The starting design is an antibody Fv that sits across several strands and loops of an EfeO-type cupredoxin-like domain-containing protein from Hyphomicrobiales, using both its heavy chain (HC) and light chain (LC). Every structure and binding verdict here comes from computation, not experiment.

Target: MVRLLCPAWLLGLTICPLPTVAAETIRIRIEDLAYTPQHVAAHVGDAVEWTSRDYVAHTATARNREWDVVIPAGGIGRVMLTHAGKVEYYCRYHPNMQGSISVAAPP

Starting design: VH: EVQLVQSGAEVKKPGSSVKVSCKASGYTFTEYIMNWVRQAPGQGLEWMGEILAKYDVIFYAQKFQGRVTITADKSTSTAYMELSSLRSEDTAVYYCARSRPPGDGGDGMEYWGQGTTVTVSS VL: DIQMTQSPSSLSASVGDRVTITCRISENIFDWLAWYQQKPGKAPKLLIYAADDLEDGVPSRFSGSGSGTDFTLTISSLQPEDFATYYCQHDFHPPYTFGQGTKLEIK

Modelled complex:
């Protein structure tokens, strides 16, 4: 959450608006045992959505245990990002399938 | 409170099958991974497989592939493990166990059923 | 498959002793390791998850340490109720293998 200080001369006449940042959905495709893009940037409050074209199930499992998203064969998985930092993740069923999400604090 | 209640003990002949049930209560059954673990008399613990009932995503330990079938009935919050072509070395206590939730610091098996003894003898 | 080796396989100790049990893993599992206690005729009980996090309701005399391939369970002052068999288990990717167990007996 980003906050701006109001100039003192504005406080007597209007309510100073606080900026808000719209949440975004970061889309990652799973095909041929790979995440595409493999490395993405996001912000706290964004969602990540994995869409799979593979005929086997996958996961997106955060190495820090923050989340474990199951993506059924040909299906979709989704998670909300709640903590800043770089998150390495992998598929538990195919552990050489790896990716990362760099999560920045809200702008 | 979370509870996992398993079906009763079974005595089976070699070559037959056994189906063990695990009825879950106290949580949203479809949102958590259910594991099956067995323990032969005087031996250690052996992981058999897992199911996430929300999507029927199932993974088996390779040792049991082709003989084990893990299923779930969402309407009754019950998981099942069926082991076919039984042999004397399949004599064991069979447990269901629920993993810790995602985002809570790891997967350890936090809740366990009471165990189901399966004896395979001629 | 990840191989798990506990040491020792058994030990005898007295009430009040400090006890350590080790678990060695055939590949880097980061901190994806759990410790369990099992008493005869009972299901295992989770003690430690994520290598060093104490499960709710577990006495503080139990502690876990290590990362990567070498992990330790410590009981700082052994109590009569601690005589049991102890197992390590990894949770990194299936199959979720257990160590062979360490039987802790009263001297």
């Amino acid at each position: 959450m980003v906050r701006l200080l109001c100039p003192a001369w504005l406080l007597g006449l209007t309510i100073c608006p606080l900026p808000t940042v719209a949440a975004e959905t970061i889309r990652i495709r799973i095909e041929d045992l790979a995440y595409t893009p493999q490395h993405v940037a996001a912000h706290v409050g964004d969602a990540v959505e994995w869409t799979s074209r593979d005929y086997v199930a996958h996961t997106a499992t955060a190495r820090n245990r923050e989340w474990d998203v199951v993506i059924p064969a040909g299906g979709i998985g989704r998670v909300m990002l709640t903590h800043a930092g770089k998150v390495e993740y992998y598929c538990r069923y195919h552990p050489n399938m790896q990716g990362s999400i760099s999560v920045a604090a809200p702008p | 409170e979370v509870q996992l209640v398993q079906s009763g003990a079974e005595v089976k002949k070699p070559g037959s099958s056994v189906k063990v049930s695990c009825k879950a209560s106290g949580y949203t059954f479809t949102e958590y991974i259910m594991n099956w673990v067995r323990q032969a008399p005087g031996q250690g613990l052996e992981w058999m497989g897992e199911i996430l009932a929300k999507y029927d995503v199932i993974f088996y330990a390779q040792k049991f592939q082709g003989r084990v079938t893990i299923t779930a009935d969402k309407s009754t919050s019950t998981a099942y493990m069926e082991l076919s072509s039984l042999r004397s070395e399949d004599t064991a206590v069979y447990y269901c166990a629920r993993s810790r939730p995602p985002g809570d610091g790891g997967d350890g098996m936090e809740y366990w059923g009471q165990g189901t003894t399966v004896t395979v003898s001629s | 498959d990840i191989q798990m080796t506990q040491s020792p396989s058994s030990l005898s100790a007295s009430v009040g002793d400090r006890v350590t049990i080790t678990c060695r893993i055939s590949e880097n599992i980061f901190d994806w390791l759990a410790w369990y206690q099992q008493k005869p005729g009972k299901a295992p009980k989770l003690l430690i998850y994520a290598a060093d996090d104490l499960e709710d309701g577990v006495p503080s005399r139990f502690s876990g340490s290590g990362s990567g391939t070498d992990f330790t369970l410590t009981i700082s002052s052994l109590q009569p109720e601690d005589f049991a068999t102890y197992y390590c288990q990894h949770d990194f990717h299936p199959p979720y293998t257990f160590g062979q167990g360490t039987k802790l007996e009263i001297k």

Numbering is sequential along each chain, and binder residues are marked HC or LC. The second HC binding loop lies against target Ala57, Val70, Pro72 and Tyr93, while the third runs along target Arg65 to Asp68. The first LC loop covers target Thr61, Arg63 and Arg65, and the third meets target Tyr90, Arg92, Tyr93 and Pro95.

The first mutant is HC P102L, replacing a proline that rests on target Trp67 and Asp68. By the model it is more likely to bind, and it becomes the running best. The leucine keeps only the Asp68 contact, while HC Gly103 loses a backbone hydrogen bond with target Arg65 and LC His93 comes off target Arg92. These contacts don't explain the gain, though removing proline may let the loop settle more comfortably.

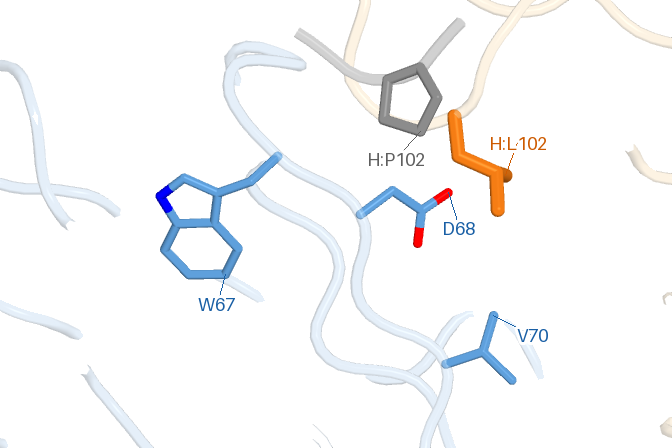
HC P102L near target Trp67, Asp68 and Val70, with the old side chain gray, the new one orange and target residues blue. Only one of the repeated predictions is pictured each time, with dashes for its possible hydrogen bonds; the text follows the consensus of the predictions, so the two can differ.

LC F92Y adds a hydroxyl to a residue that holds target Tyr90 through packing and a backbone hydrogen bond. The model finds this mutant less likely to bind, so it is dropped. The tyrosine keeps both contacts and adds a hydrogen bond to target Arg63, which may not repay the cost of taking the hydroxyl out of water.

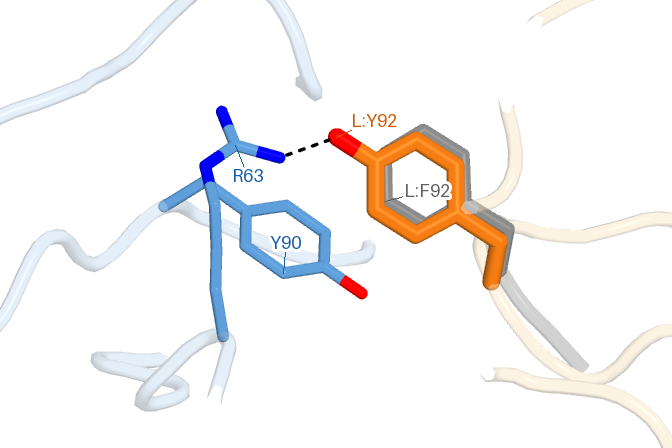
LC F92Y with target Arg63 and Tyr90.

HC I33F changes a first-loop isoleucine that has no steady target contact. Binding is more likely by the model, and the substitution joins HC P102L in the running best. The larger ring reaches target Val70, plausibly filling a hydrophobic gap, although HC Val57 loses touch with target Val70 and Pro72. HC Arg100 also gains a salt bridge with target Asp68 and lies against target Arg92, despite the two arginines' like charges.

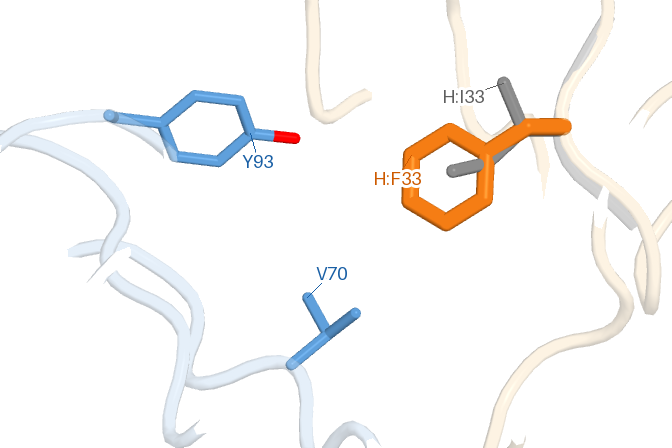
HC I33F beside target Val70 and Tyr93.

LC H93Y swaps the ring lying against target Arg92 and Pro95. The modelled likelihood of binding hardly moves, and histidine stays. Tyrosine touches the same two residues, suggesting that either flat side chain can cover this patch.

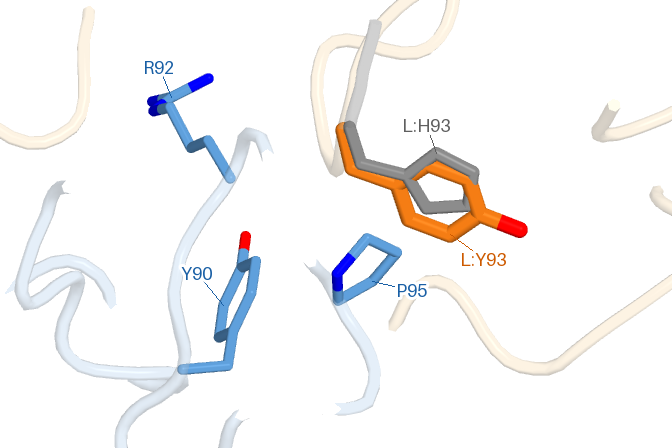
LC H93Y with target Tyr90, Arg92 and Pro95.

The next mutant combines LC F30H, D31K and L33S. The phenylalanine rests on target Arg63, the aspartate holds target Arg65 by a salt bridge and a backbone hydrogen bond, and the leucine only grazes that arginine. It is far less likely to bind, by the model, and is discarded. The antibody sits differently, with LC His30 on target Thr36 and Pro37 and no steady contact from the other two. Placing lysine opposite an arginine is a likely culprit, but that substitution is not tested alone.

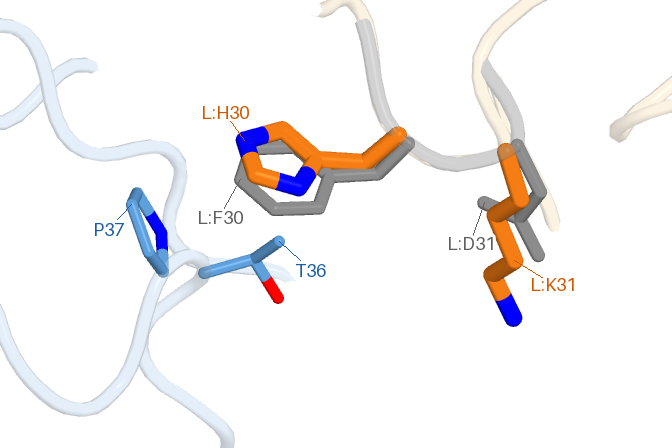
LC F30H and D31K near target Thr36 and Pro37, with the old binder overlaid on the new pose.

HC E50V replaces a second-loop glutamate that hydrogen-bonds to target Tyr93. The model rates it far less likely to bind, so glutamate is retained. No reliable placement emerges, leaving no new contacts to read. Valine's short, nonpolar side chain cannot accept a hydrogen bond, which probably matters here.

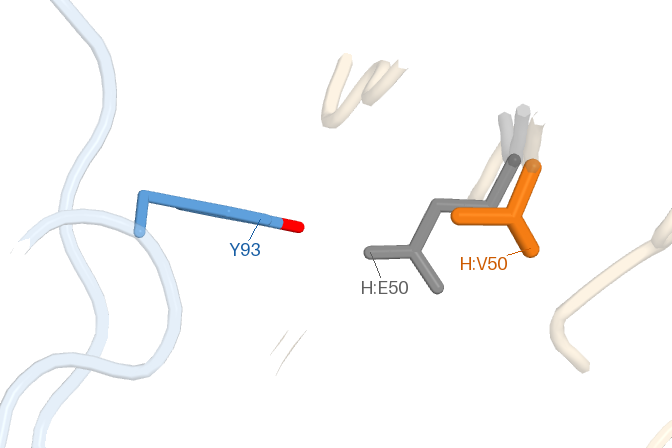
HC E50V overlaid on the earlier pose, beside target Tyr93.

In LC Y96Q, the outgoing tyrosine hydrogen-bonds to target Arg92. This mutant comes out far less likely to bind in the model and is set aside. Glutamine only brushes that arginine, and LC Asp91 switches its salt bridge from target Arg65 to Arg92. A polar group alone seems insufficient without tyrosine's reach and rigidity.

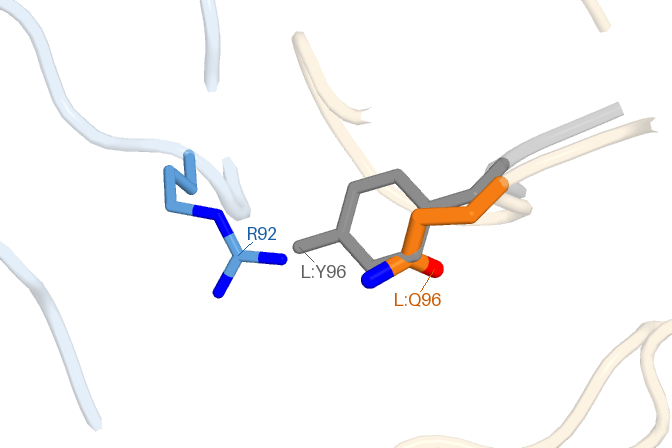
LC Y96Q with target Arg92.

HC D104L alters a third-loop aspartate that just skims target Asp68. By the model, binding is about as likely as before, and the running best stands. Leucine makes only glancing contact with target Glu66, Trp67 and Asp68, so this side chain appears peripheral.

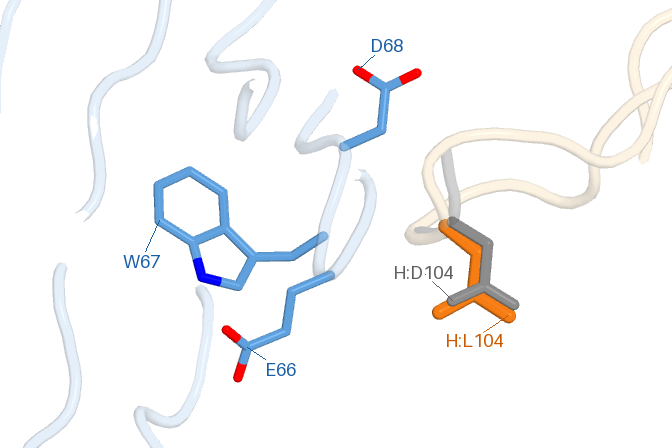
HC D104L alongside target Glu66, Trp67 and Asp68.

HC G103L, LC D31H and LC H93F come together. The glycine pairs backbone to backbone with target Asp68, the aspartate grips target Arg65, and the histidine covers target Arg92 and Pro95. Binding becomes far less likely by the model, and none is kept. The antibody cannot be placed with confidence. Crowding at the glycine position and loss of the aspartate's charge are both plausible causes that this mutant cannot separate.

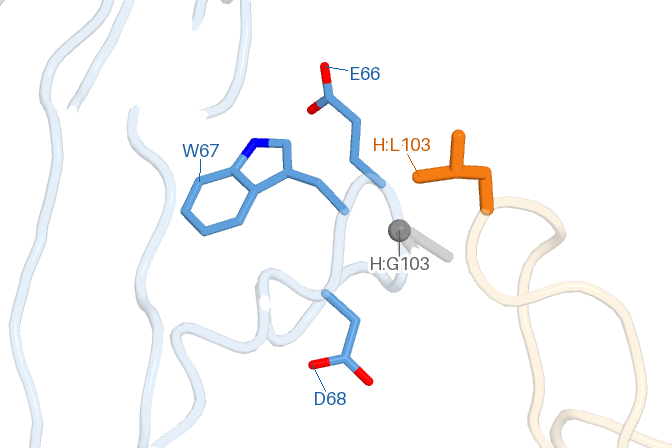
HC G103L overlaid on the earlier pose, with target Glu66, Trp67 and Asp68.

Another combination is HC R100S, HC L102P and LC H93Y. In the running best, the arginine pairs with target Asp68 and leans on target Arg92, the leucine now touches target Val70, and the histidine meets target Arg92 and Pro95. The model judges the mutant about equally likely to bind, so it is not adopted. Serine has no steady contact, proline returns to target Asp68, and tyrosine keeps the histidine's partners. Target Arg92 gains a salt bridge with HC Glu50 but loses a backbone hydrogen bond from LC Asp91, so gains and losses may cancel.

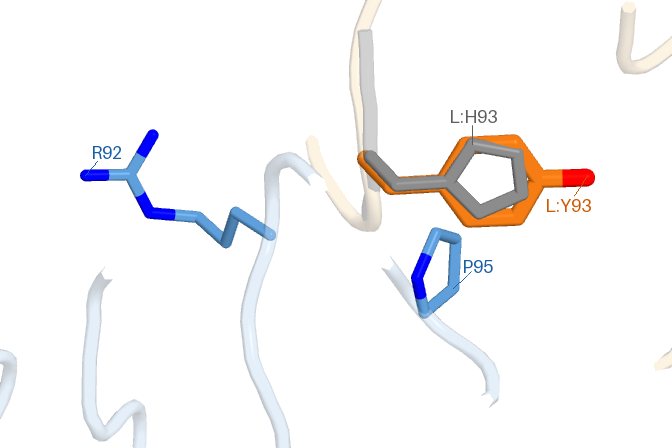
LC H93Y against target Arg92 and Pro95.

HC F59V, LC H93V and LC P94Q replace three rings around one target loop. The phenylalanine touches target Tyr93, the histidine target Arg92 and Pro95, and the proline target Arg92 and Tyr93. The result is far less likely to bind, by the model, and is dropped. HC Val59 still reaches target Tyr93, LC Val93 meets target Tyr90 and Pro95, and LC Gln94 touches target Tyr93 while bonding backbone to backbone with target Arg92. Meanwhile HC Arg100 loses its target contacts, and HC Asp107 approaches the similarly charged target Asp68. Thinner packing and poorer charge pairing could both contribute.

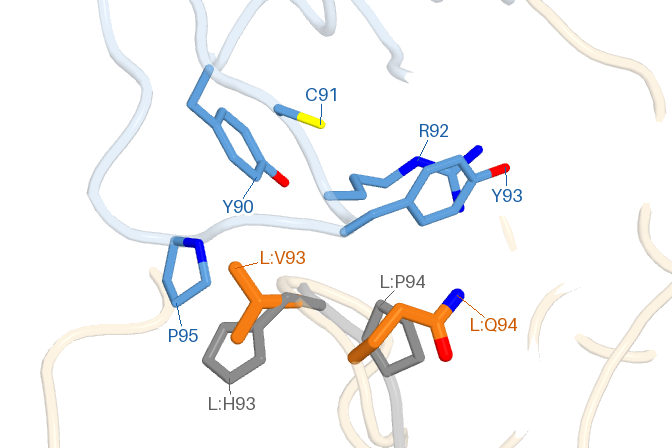
LC H93V and P94Q with target Tyr90, Arg92, Tyr93 and Pro95.

LC F92Y, H93Y and P94A change consecutive residues that together cover target Tyr90, Arg92, Tyr93 and Pro95. The model makes this mutant more likely to bind, and all three enter the running best. LC Tyr92 adds its hydrogen bond to target Arg63, and LC Tyr93 keeps the histidine's contacts. LC Ala94 rests on target Tyr93 and forms a backbone-to-backbone hydrogen bond with target Arg92. Replacing proline frees a backbone NH, but glutamine makes that bond too, so it is no guarantee. Since the tyrosines do not help singly in earlier designs and alanine is never tried alone, credit goes to the combination.

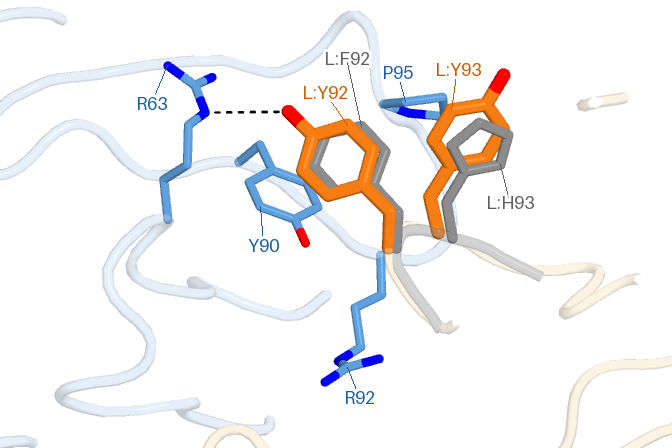
LC F92Y and H93Y with target Arg63, Tyr90, Arg92 and Pro95.

LC L33W enlarges a residue at the very edge of contact with target Arg65. It is no more or less likely to bind, roughly speaking, by the model, and leucine remains. Tryptophan also only grazes the arginine, so its bulk apparently adds nothing to the interface.

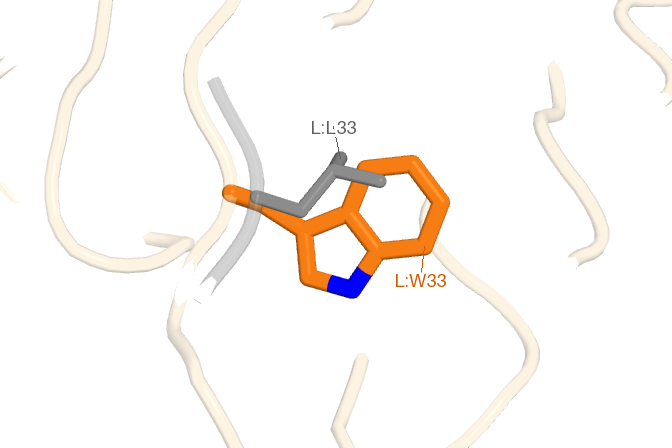
LC L33W, with no target residue near enough to draw.

HC V57N puts a polar amide where valine nestles against target Ala57 and Tyr93. According to the model it is far less likely to bind, so valine stays. There is no dependable pose to inspect, but asparagine probably suits this largely nonpolar patch poorly.

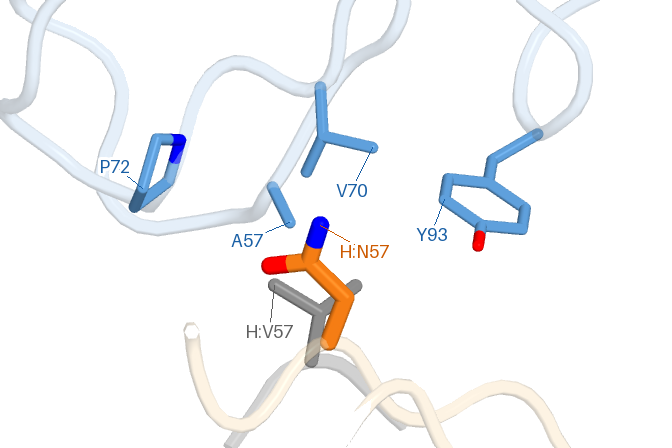
HC V57N overlaid on the earlier pose, with target Ala57, Val70, Pro72 and Tyr93.

LC Y96G removes the side chain that hydrogen-bonds to target Arg92. The modelled chance of binding falls, and the mutant is not kept. Glycine makes no steady contact, and HC Arg100 comes away from target Asp68 and Arg92, though HC Tyr55 gains contact with target Val70. As with glutamine, the inference is that tyrosine helps organize the contacts around target Arg92.

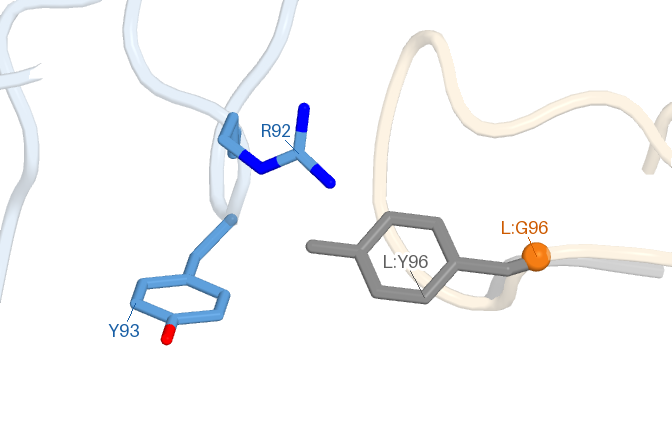
LC Y96G near target Arg92 and Tyr93.

HC D104I revisits the aspartate that skims target Asp68. The model leaves binding about as likely, and the running best is unchanged. Isoleucine brushes target Arg65 through Asp68, while HC Gly105 trades a backbone hydrogen bond to target Arg92 for one with target Arg65. Like leucine, it seems to find little to hold.

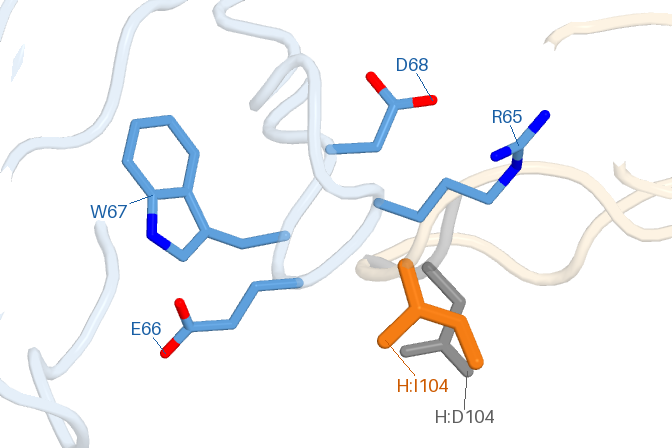
HC D104I alongside target Arg65, Glu66, Trp67 and Asp68.

HC L52K introduces a charge where leucine lies against target Val70. This mutant is far less likely to bind, by the model, and is discarded. No trustworthy placement results. Burying a charged amine against valine would be costly, which is the likely reason.

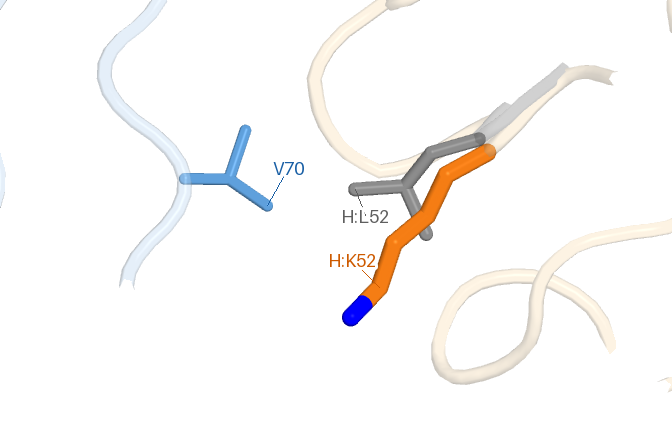
HC L52K overlaid on the earlier pose, beside target Val70.

The overall best carries HC I33F and P102L with LC F92Y, H93Y and P94A. By the model it is far more likely to bind than the start, and its interface is confidently predicted.

Final design: VH: EVQLVQSGAEVKKPGSSVKVSCKASGYTFTEYFMNWVRQAPGQGLEWMGEILAKYDVIFYAQKFQGRVTITADKSTSTAYMELSSLRSEDTAVYYCARSRPLGDGGDGMEYWGQGTTVTVSS VL: DIQMTQSPSSLSASVGDRVTITCRISENIFDWLAWYQQKPGKAPKLLIYAADDLEDGVPSRFSGSGSGTDFTLTISSLQPEDFATYYCQHDYYAPYTFGQGTKLEIK

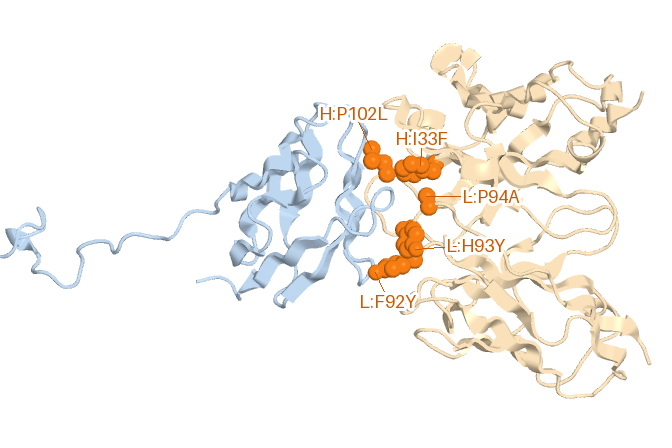
The whole final complex, with the target pale blue, the binder pale orange and the substituted side chains as orange spheres.

Against this target, the predictions favor hydrophobic cover: HC Phe33, Leu52 and Leu102 on target Val70, and HC Val57 and Phe59 on target Tyr93, with HC Glu50 as that tyrosine's hydrogen-bond partner. Around the target's arginines they favor acids and aromatics: LC Asp31 and Asp91 at Arg65, LC Phe30 and Trp32 at Arg63, and LC Tyr96 at Arg92. LC Tyr92, Tyr93 and Ala94 are favored as a set, while HC position 104 and LC position 33 tolerate the hydrophobic swaps tried without gaining from them.

The predictions argue against charge at HC position 52, a polar side chain at HC position 57, and giving up HC Glu50 or LC Tyr96. Less certainly, because the evidence comes from combined substitutions, they also disfavor replacing LC Asp31 or adding bulk at HC Gly103.